# Editing a nanobody against a TIGR03067 domain protein

The target is a TIGR03067 domain-containing protein from Verrucomicrobiota: MKRIAGILALFALSTFAMLADDLAQLEGKWSAKKTSPEGKSYTQVIEIKKDKFKFRIVGANDEVALYAEGTVKVETSGPFNVVKFTDIKAGASESDTQSIGDDRASIYMLGEGTWTVASNMDKERRNYKPSLDLYTKSAK

The starting binder is a 116-residue nanobody: EVQLVESGGGLVQAGGSLRLFCAASGFTVSDYSIAWLRQAPGKRREWVALINHDGTTNYADSVKDRFTISRDNAKNTVSLQMNSLKPEDTAIYFCARIRFLSPPLWGQGTQVTVSS

In silico complex, binder last:
């Protein structure tokens, strides 16, 4: 009886600690390779440091098609892990940004060196198809 | 399908005006941020003007007070009124649909040439 209770308590603490550490595990640089509907390859790159993110869409020639930055937070909602992006500015480069009013919340799963993000579940973005971004953590 | 088509470019003398149009099909412009960008020969693309879905607008310092971005929801278009044009405004002008976590959707561009 004592061992069963201790195992349940350790499991609960371990699960709780893992969720509390998610933003720390997300620190670093992540990339997801994607293909546009027109068949062109591109890479989504997101760098997270504390509660800030920097995001780039990079084409085949290393051309940056979009730069964005803002605030990132993680939370739970029922059985789901949620990442929120707020205070978003976008532009051609880090020195050339404007606020775009494009806040969003996405559902995610975080593994060892992998981050899977399901997006466009936001009801204010009508007619958006749900999408799945398969990020892998970059070596420094 | 889903596309943006620019029009209204041309040749104009310095001090003149032009109005560019960006016609959207396959989506509603008021659901997105729509930007005008330009690229001069040998230069990087630069942001010129932006209109957000809530109607707020932003401008590059180099065009502030000379250019005005606006949206016509009935025609599903975004336009750029360009006044007091200078030779350094010479560029290919693009409209783009901007959305976080997605590549921009680009139009094909329209040439603006400002002669002295």
């Amino acid at each position: 009886m004592k061992r069963i209770a201790g195992i349940l308590a350790l499991f609960a603490l371990s699960t709780f600690a893992m969720l509390a550490d998610d933003l720390a595990q997300l620190e670093g640089k992540w990339s997801a390779k994607k293909t546009s509907p027109e068949g062109k390859s591109y890479t989504q790159v997101i760098e997270i440091k504390k509660d800030k993110f920097k995001f780039r869409i990079v084409g085949a020639n290393d051309e940056v098609a979009l730069y964005a930055e803002g605030t990132v937070k993680v939370e739970t909602s029922g059985p789901f892990n949620v990442v929120k992006f707020t205070d978003i500015k976008a532009g051609a480069s880090e020195s050339d940004t404007q606020s775009i009013g494009d806040d969003r919340a996405s559902i995610y799963m975080l593994g060892e060196g992998t981050w899977t993000v399901a997006s466009n579940m936001d009801k204010e973005r009508r007619n958006y198809k749900p999408s799945l971004d398969l990020y892998t953590k970059s070596a420094k | 399908e889903v596309q943006l088509v620019e029009s209204g470019g041309g040749l104009v003398q310095a001090g003149g005006s032009l109005r560019l149009f960006c016609a959207a099909s396959g989506f509603t412009v008021s659901d997105y941020s729509i930007a005008w960008l330009r690229q001069a020969p040998g230069k990087r693309r630069e942001w010129v003007a932006l209109i957000n879905h809530d109607g707020t607008t932003n401008y590059a310092d180099s065009v502030k007070d000379r250019f005005t971005i606006s949206r016509d929801n009935a025609k599903n278009t975004v336009s750029l009124q360009m006044n007091s044009l200078k030779p350094e405004d010479t560029a290919i002008y693009f409209c783009a649909r901007i959305r976080f976590l997605s590549p921009p959707l680009w139009g094909q561009g329209t040439q603006v040439t400002v002669s002295s």

The site spans several target strands and neighbouring loops, mixing hydrophobic residues such as Phe55, Leu66 and Ile100 with charged ones such as Asp102, Arg104 and Arg126. Every structure and binding outcome here is computed, not measured.

Numbering runs sequentially along each chain, with no antibody scheme, and CDR1 to CDR3 are the nanobody's binding loops. Each step edits the template, meaning the best design so far.

## CDR2 and its neighbouring loops

Step 1 changes asparagine 58 to arginine in CDR2 and proline 103 to serine in CDR3. Neither old residue has assignable contacts, because the starting binder cannot be reliably placed on the target. Set against the template, this variant is a weaker predicted binder. It cannot be placed either, so no contacts explain the result, and both edits are dropped.

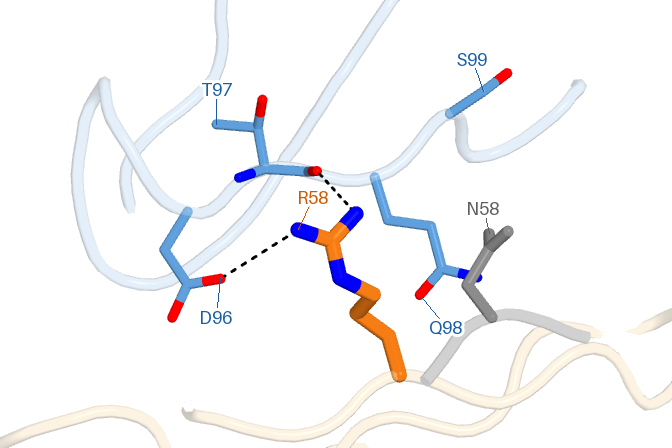
Asparagine 58 to arginine, with the old side chain gray, the new one orange, and target Asp96, Thr97, Gln98 and Ser99 blue. Here and below, any dashes link polar atoms that lie close in one sampled model; only those that persist from model to model count as bonds in the text.

Step 2 changes threonine 28 to aspartate in CDR1 and asparagine 52 to arginine in CDR2, again with no known prior contacts. Introducing them is predicted to raise binding, and both enter the template. The binder now has a defined position: its Asp28 forms a salt bridge with target Arg126, while its Arg52 hydrogen-bonds to the backbone of target Ser99 and rests against target Ile100. Either attachment, or both, could account for the gain.

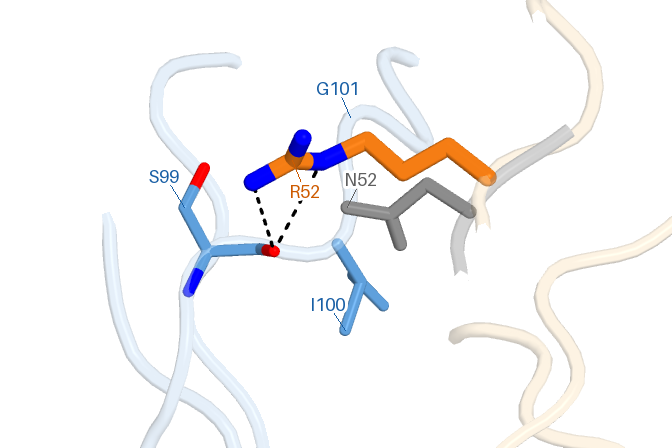
Asparagine 52 to arginine, with target Ser99, Ile100 and Gly101.

## CDR3 and the flank of CDR2

Step 3 changes serine 102 to lysine, where the serine only grazes target Ile57 and Leu66. Given this edit, expected binding is greatly diminished, and the serine stays. The binder's placement becomes uncertain, perhaps because a long, charged side chain is awkward beside these hydrophobic residues.

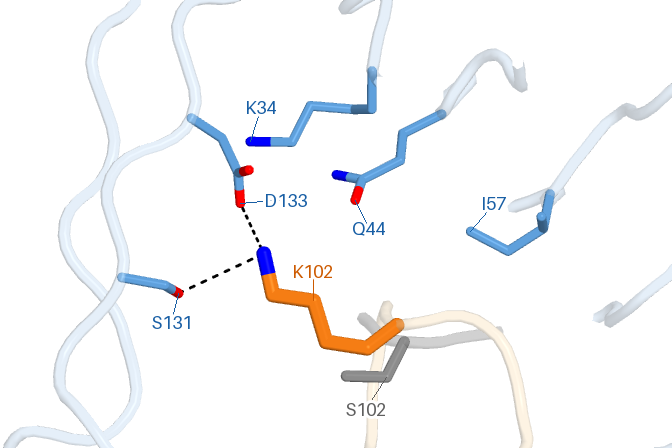
Serine 102 to lysine, with target Lys34, Gln44, Ile57, Ser131 and Asp133.

Step 4 changes arginine 99 to glutamate. The arginine hydrogen-bonds to target Asn120 and lies against target Tyr128, close to the positive charge of target Arg104. The binder carrying glutamate outperforms the template in predicted binding and replaces it. Its Glu99 forms a salt bridge with target Arg104, although binder Asp31 loses a backbone hydrogen bond to target Tyr128. Turning repulsion into attraction probably outweighs the lost contacts.

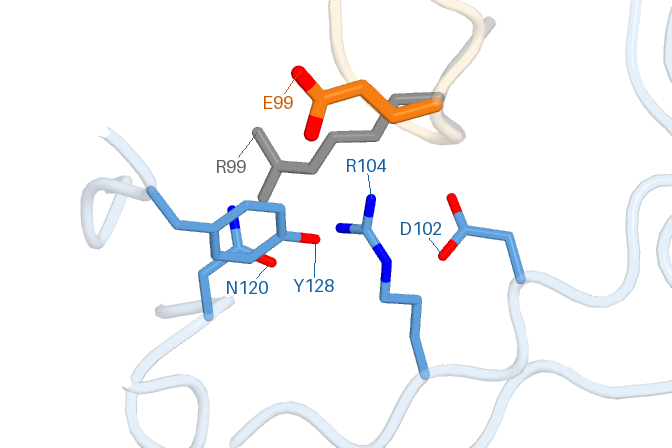
Arginine 99 to glutamate, with target Asp102, Arg104, Asn120 and Tyr128.

Step 5 changes threonine 56 to isoleucine, at a CDR2 position with no persistent target contact. This variant is a stronger predicted binder than the template and is carried forward. The isoleucine makes no lasting contact either. However, binder Arg52 now bonds to target Ser99 itself instead of its backbone, binder His53 bonds to the backbone of target Gly101, and binder Glu99 meets target Tyr128. The effect may be indirect, through the way CDR2 sits.

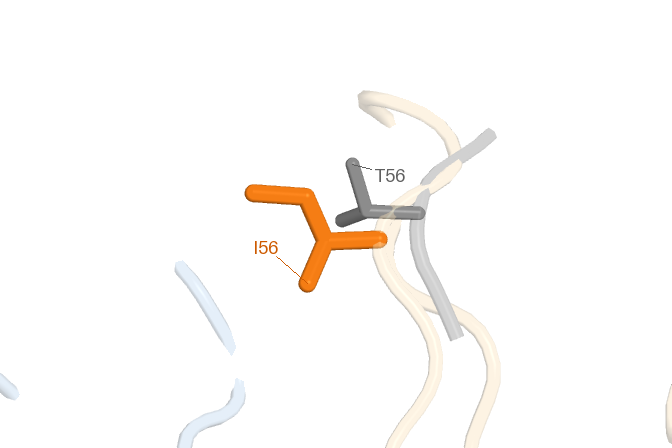
Threonine 56 to isoleucine, with no target residue near enough to draw.

## Contacts across the three loops

Step 6 changes tyrosine 32 to histidine, isoleucine 98 to leucine, serine 102 to tyrosine and proline 104 to methionine. On the target, the old residues respectively touch Tyr128, touch Ile100, graze Ile57 and Leu66, and cover Ala65 and Leu66. Introducing these edits is predicted to lower binding sharply, and none is kept. No reliable complex emerges. Bulkier CDR3 side chains may crowd the target strands, but no single edit can be blamed.

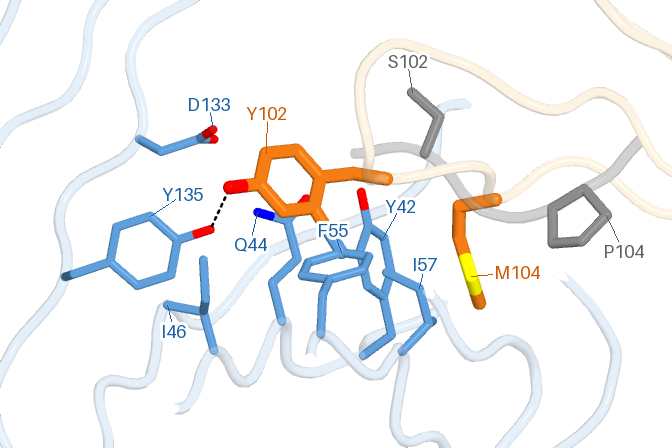
Serine 102 to tyrosine and proline 104 to methionine, with target residues including Tyr42, Phe55 and Ile57.

Step 7 changes asparagine 58 to leucine, tyrosine 59 to phenylalanine, leucine 101 to phenylalanine and proline 103 to valine. On the target, the asparagine bonds to the Ser99 backbone, the tyrosine brushes Gln98, the leucine contacts Phe55 and Arg104, and the proline meets Tyr42 and Ile57. Given these edits, expected binding is much diminished, so the template stands. Placement is again uncertain. A lost hydrogen bond or a reshaped CDR3 could be responsible.

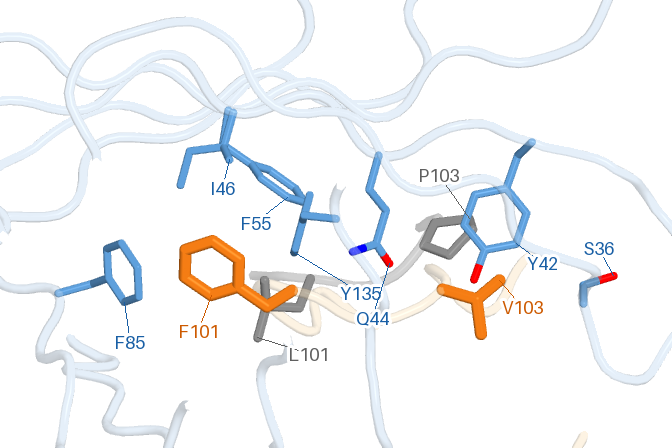
Leucine 101 to phenylalanine and proline 103 to valine, with target residues including Tyr42, Phe55 and Phe85.

Step 8 changes tyrosine 32 to phenylalanine, arginine 52 to leucine, histidine 53 to lysine and isoleucine 56 to leucine. The tyrosine touches target Tyr128, the arginine and histidine engage target Ser99 through Gly101, and the isoleucine has no regular partner. The binder carrying these edits falls far short of the template in predicted binding and is discarded. It finds no dependable position. Leucine cannot supply the arginine's side-chain hydrogen bond, one possible cause among several.

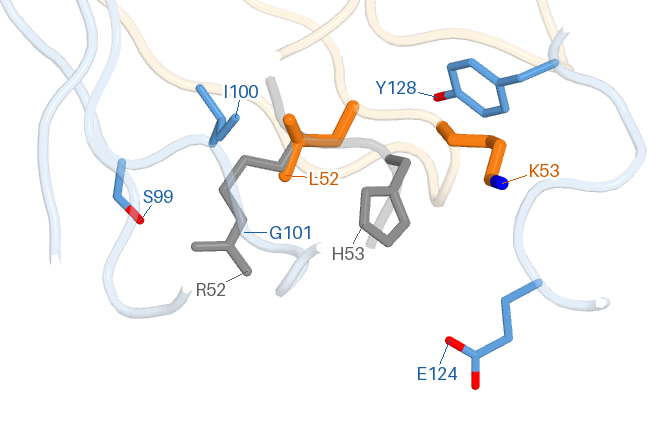
Arginine 52 to leucine and histidine 53 to lysine, with target Ser99, Ile100, Gly101, Glu124 and Tyr128.

## The middle of CDR3

Step 9 changes serine 102 to lysine on the current template, where the serine still skims target Ile57 and Leu66. Set against the template, the variant is a weaker predicted binder and is not kept. This time the lysine hydrogen-bonds to the backbone of target Lys129, which may not repay the cost of confining a flexible, charged side chain.

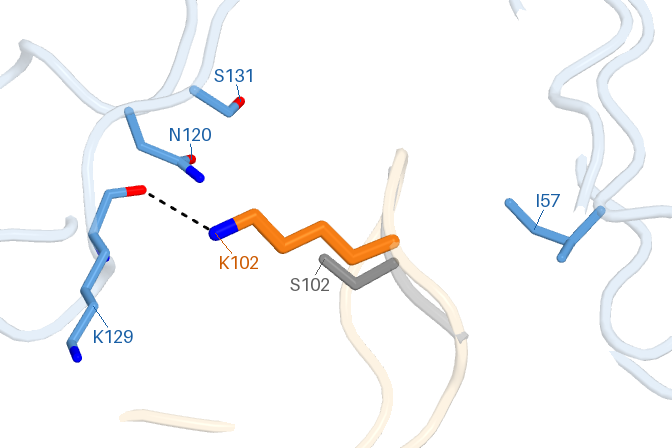
Serine 102 to lysine, with target Ile57, Asn120, Lys129 and Ser131.

Step 10 changes phenylalanine 100 to glycine. The phenylalanine sits among target Phe53, Phe55, Ala68, Phe85 and Ile88, and also contacts target Asp102 and Arg104, bonding to both through its backbone. Introducing glycine is predicted to lower binding greatly, so the ring stays. Glycine only brushes target Leu66, Ile100 and Arg104, probably leaving a hydrophobic pocket empty. New contacts elsewhere, including binder Trp47 against target Ala90 and Ala92, do not compensate.

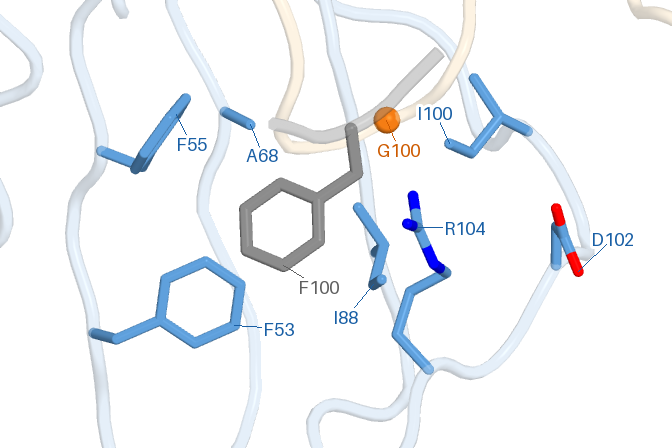
Phenylalanine 100 to glycine, with target residues including Phe53, Phe55, Ala68 and Ile88.

## Around the target's Gly101 and Tyr128

Step 11 changes histidine 53 to lysine and serine 102 to lysine. The histidine bonds to the backbone of target Gly101, and the serine lightly touches target Ile57 and Leu66. Given this pair, expected binding is greatly diminished, and the template is unchanged. Binder Lys53 gains a salt bridge to target Asp102 and a hydrogen bond to target Tyr128, while binder Phe100 loses its packing against that aspartate. The new contacts look favorable and do not explain so large a drop.

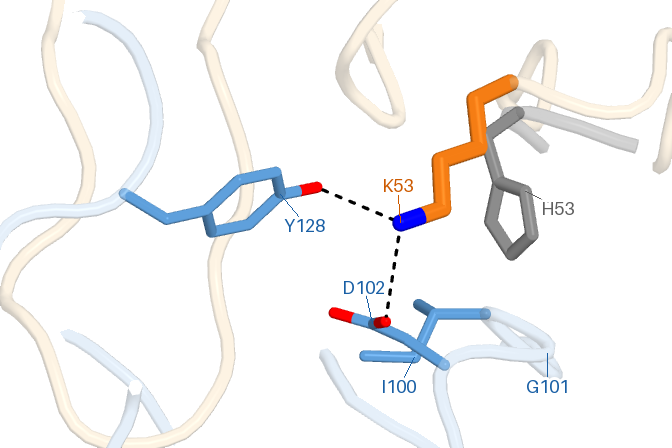
Histidine 53 to lysine, with target Ile100, Gly101, Asp102 and Tyr128.

Step 12 combines histidine 53 to lysine and serine 102 to lysine with aspartate 31 to alanine and tyrosine 32 to histidine. The old aspartate hydrogen-bonds to target Asn127, and the tyrosine leans on target Tyr128. The binder carrying all four outperforms the template in predicted binding and takes its place.

Binder Ala31 and His32 both lie against target Asn127. The alanine's backbone bonds to target Tyr128, and the histidine bonds to the backbone of target Asn127. Binder Asp28 engages target Arg126 and Asn127, while binder Lys53 and Lys102 bond to target Tyr128 and the target Lys129 backbone, respectively. Only the CDR1 pair separates this variant from step 11, so together they account for the turnaround, probably by fitting the target loop more closely.

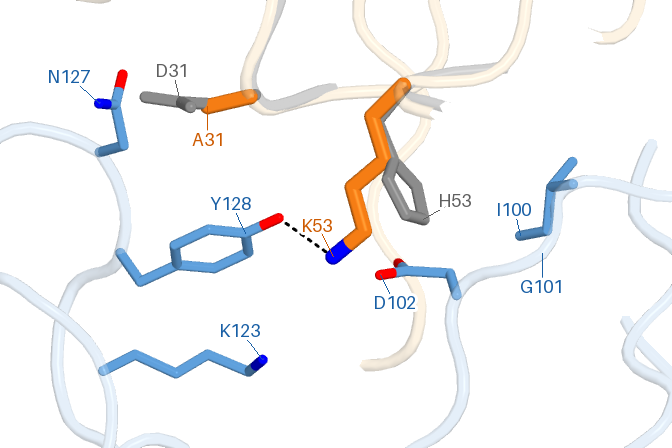
Histidine 53 to lysine and aspartate 31 to alanine, with target residues including Asp102, Lys123, Asn127 and Tyr128.

## The target's Ala65 and Leu66

Step 13 changes proline 104 to leucine, where the proline covers target Ala65 and Leu66. Compared with the template, this variant is a weaker predicted binder and is set aside. Leucine keeps only the Leu66 contact, and binder Lys53 and Lys102 lose their hydrogen bonds. Proline's rigidity may help position the surrounding interface.

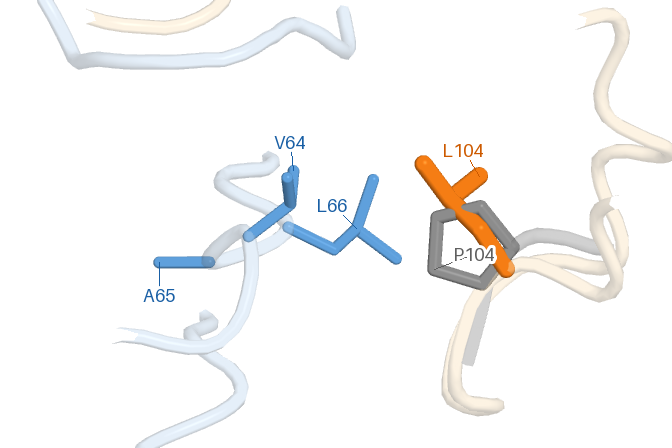
Proline 104 to leucine, with target Val64, Ala65 and Leu66.

Step 14 combines proline 104 to leucine with phenylalanine 27 to glutamate, alanine 31 to serine and arginine 52 to glutamine. On the target, the phenylalanine grazes Arg126 and Asn127, the alanine meets Asn127 and Tyr128, and the arginine spans Ser99 through Gly101. Introducing this set is predicted to lower binding, and it is dropped. The leucine now contacts target Ala65, Leu66, Gly91 and Ala92, but binder Ser31 scarcely reaches the target and binder Asp28 loses contacts. A looser CDR1 may outweigh the added packing.

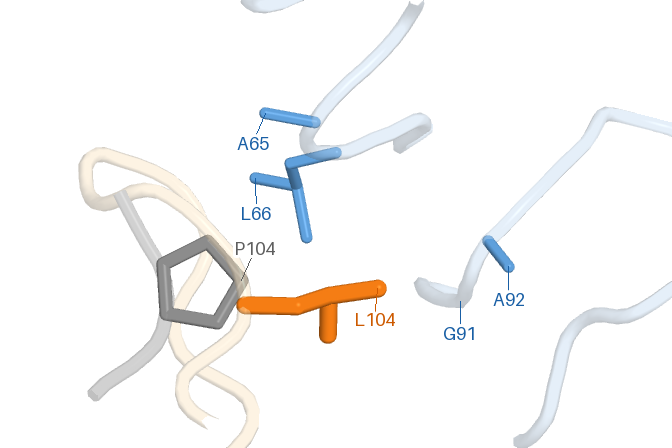
Proline 104 to leucine, with target Ala65, Leu66, Gly91 and Ala92.

## The target's Ile100 loop and the pocket's surroundings

Step 15 changes arginine 52 to valine. The arginine bonds to target Ser99 and lies along target Ile100 and Gly101. Given valine, expected binding is much diminished, so arginine remains. Valine touches only target Ile100, and binder Trp47, Lys53 and Ile98 lose contacts, though others appear elsewhere. The position seems to need reach and a hydrogen-bonding group.

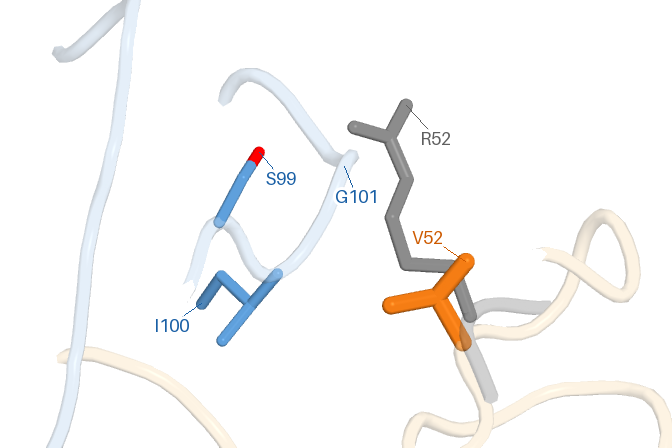
Arginine 52 to valine, with target Ser99, Ile100 and Gly101.

Step 16 changes lysine 53 to tyrosine. The lysine bonds to target Tyr128 and sits near the like charge of target Lys123. The binder carrying tyrosine badly underperforms the template in predicted binding and is discarded. Tyrosine rests on target Gly101 and bonds to its backbone, but binder Asp28 loses contacts with target Arg126 and Asn127. The bulky ring may shift the neighbouring CDR1.

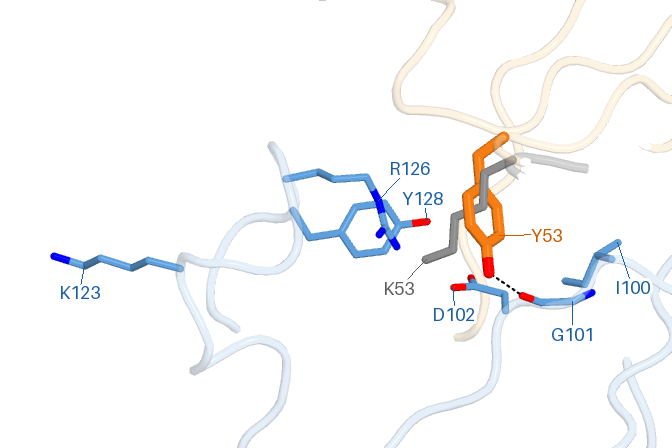
Lysine 53 to tyrosine, with target residues including Gly101, Lys123, Arg126 and Tyr128.

Step 17 changes serine 33 to isoleucine, where the serine hydrogen-bonds to the backbone of target Ile100. Set against the template, the variant is a far weaker predicted binder, and serine stays. Isoleucine presses against target Ile100 and Asp102 without that bond, and binder Phe100 loses its backbone bond to the aspartate. A branched, nonpolar side chain probably crowds a snug polar spot.

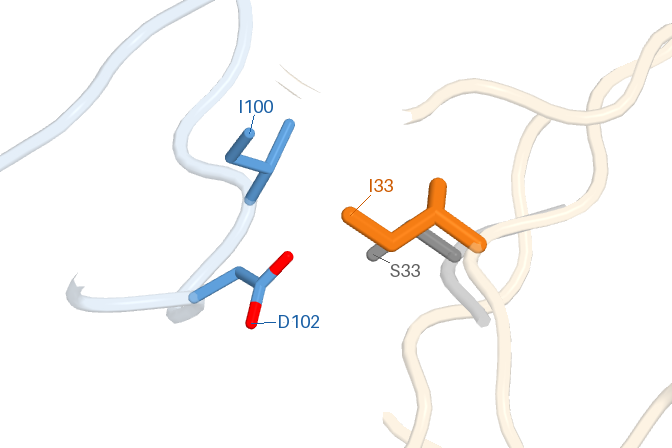
Serine 33 to isoleucine, with target Ile100 and Asp102.

Step 18 changes lysine 102 to serine, where the lysine bonds to the backbone of target Lys129. Restoring serine is predicted to raise binding, and the edit is kept. Serine merely grazes target Ile57 and Leu66, but binder Leu101 now meets target Arg104 and binder Ser33 settles against target Ile100. The small residue may let the interface seat better. With steps 3 and 9, this suggests that step 12 gained despite its lysine here.

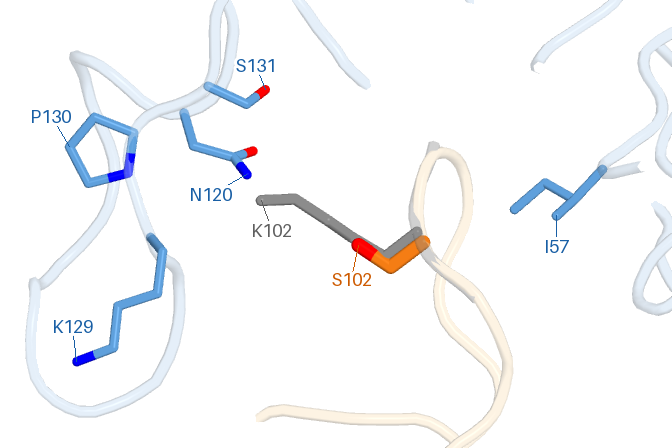
Lysine 102 to serine, with target Ile57, Asn120, Lys129, Pro130 and Ser131.

## The whole interface

The best design overall is: EVQLVESGGGLVQAGGSLRLFCAASGFDVSAHSIAWLRQAPGKRREWVALIRKDGITNYADSVKDRFTISRDNAKNTVSLQMNSLKPEDTAIYFCARIEFLSPPLWGQGTQVTVSS

It is predicted to bind far better than the start, with a confidently modelled interface. Its retained edits give it Asp28, Ala31, His32, Arg52, Lys53, Ile56 and Glu99.

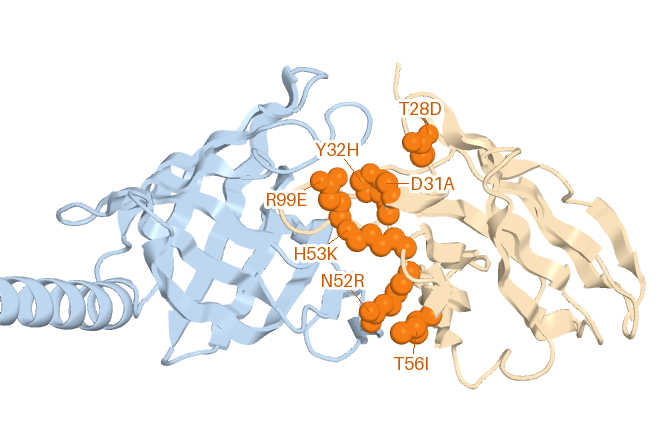
The final complex, with the target pale blue, the binder pale orange, and side chains that differ from the start as orange spheres.

The predictions favor a CDR3 that fills the target's hydrophobic pocket with an aromatic Phe100 and offers an acidic Glu99 to target Arg104. Binder Ile98, Leu101, Pro103 and Pro104 supply the surrounding nonpolar packing, and framework Trp47 rests on target Gln98.

In CDR1, they favor an acidic Asp28 facing target Arg126, the Ala31 and His32 pair along target Asn127 and Tyr128, and a small, hydrogen-bonding Ser33. In CDR2, they favor a long, polar Arg52 and, apparently indirectly, Ile56. Binder Lys53 pairs with target Asp102, but appears in an improved design only alongside the edited CDR1.

The predictions argue against emptying the pocket, placing positive charge at binder positions 99 or 102, putting bulky side chains such as isoleucine at 33 or tyrosine at 53, shortening Arg52, or trading Pro104 for a flexible residue.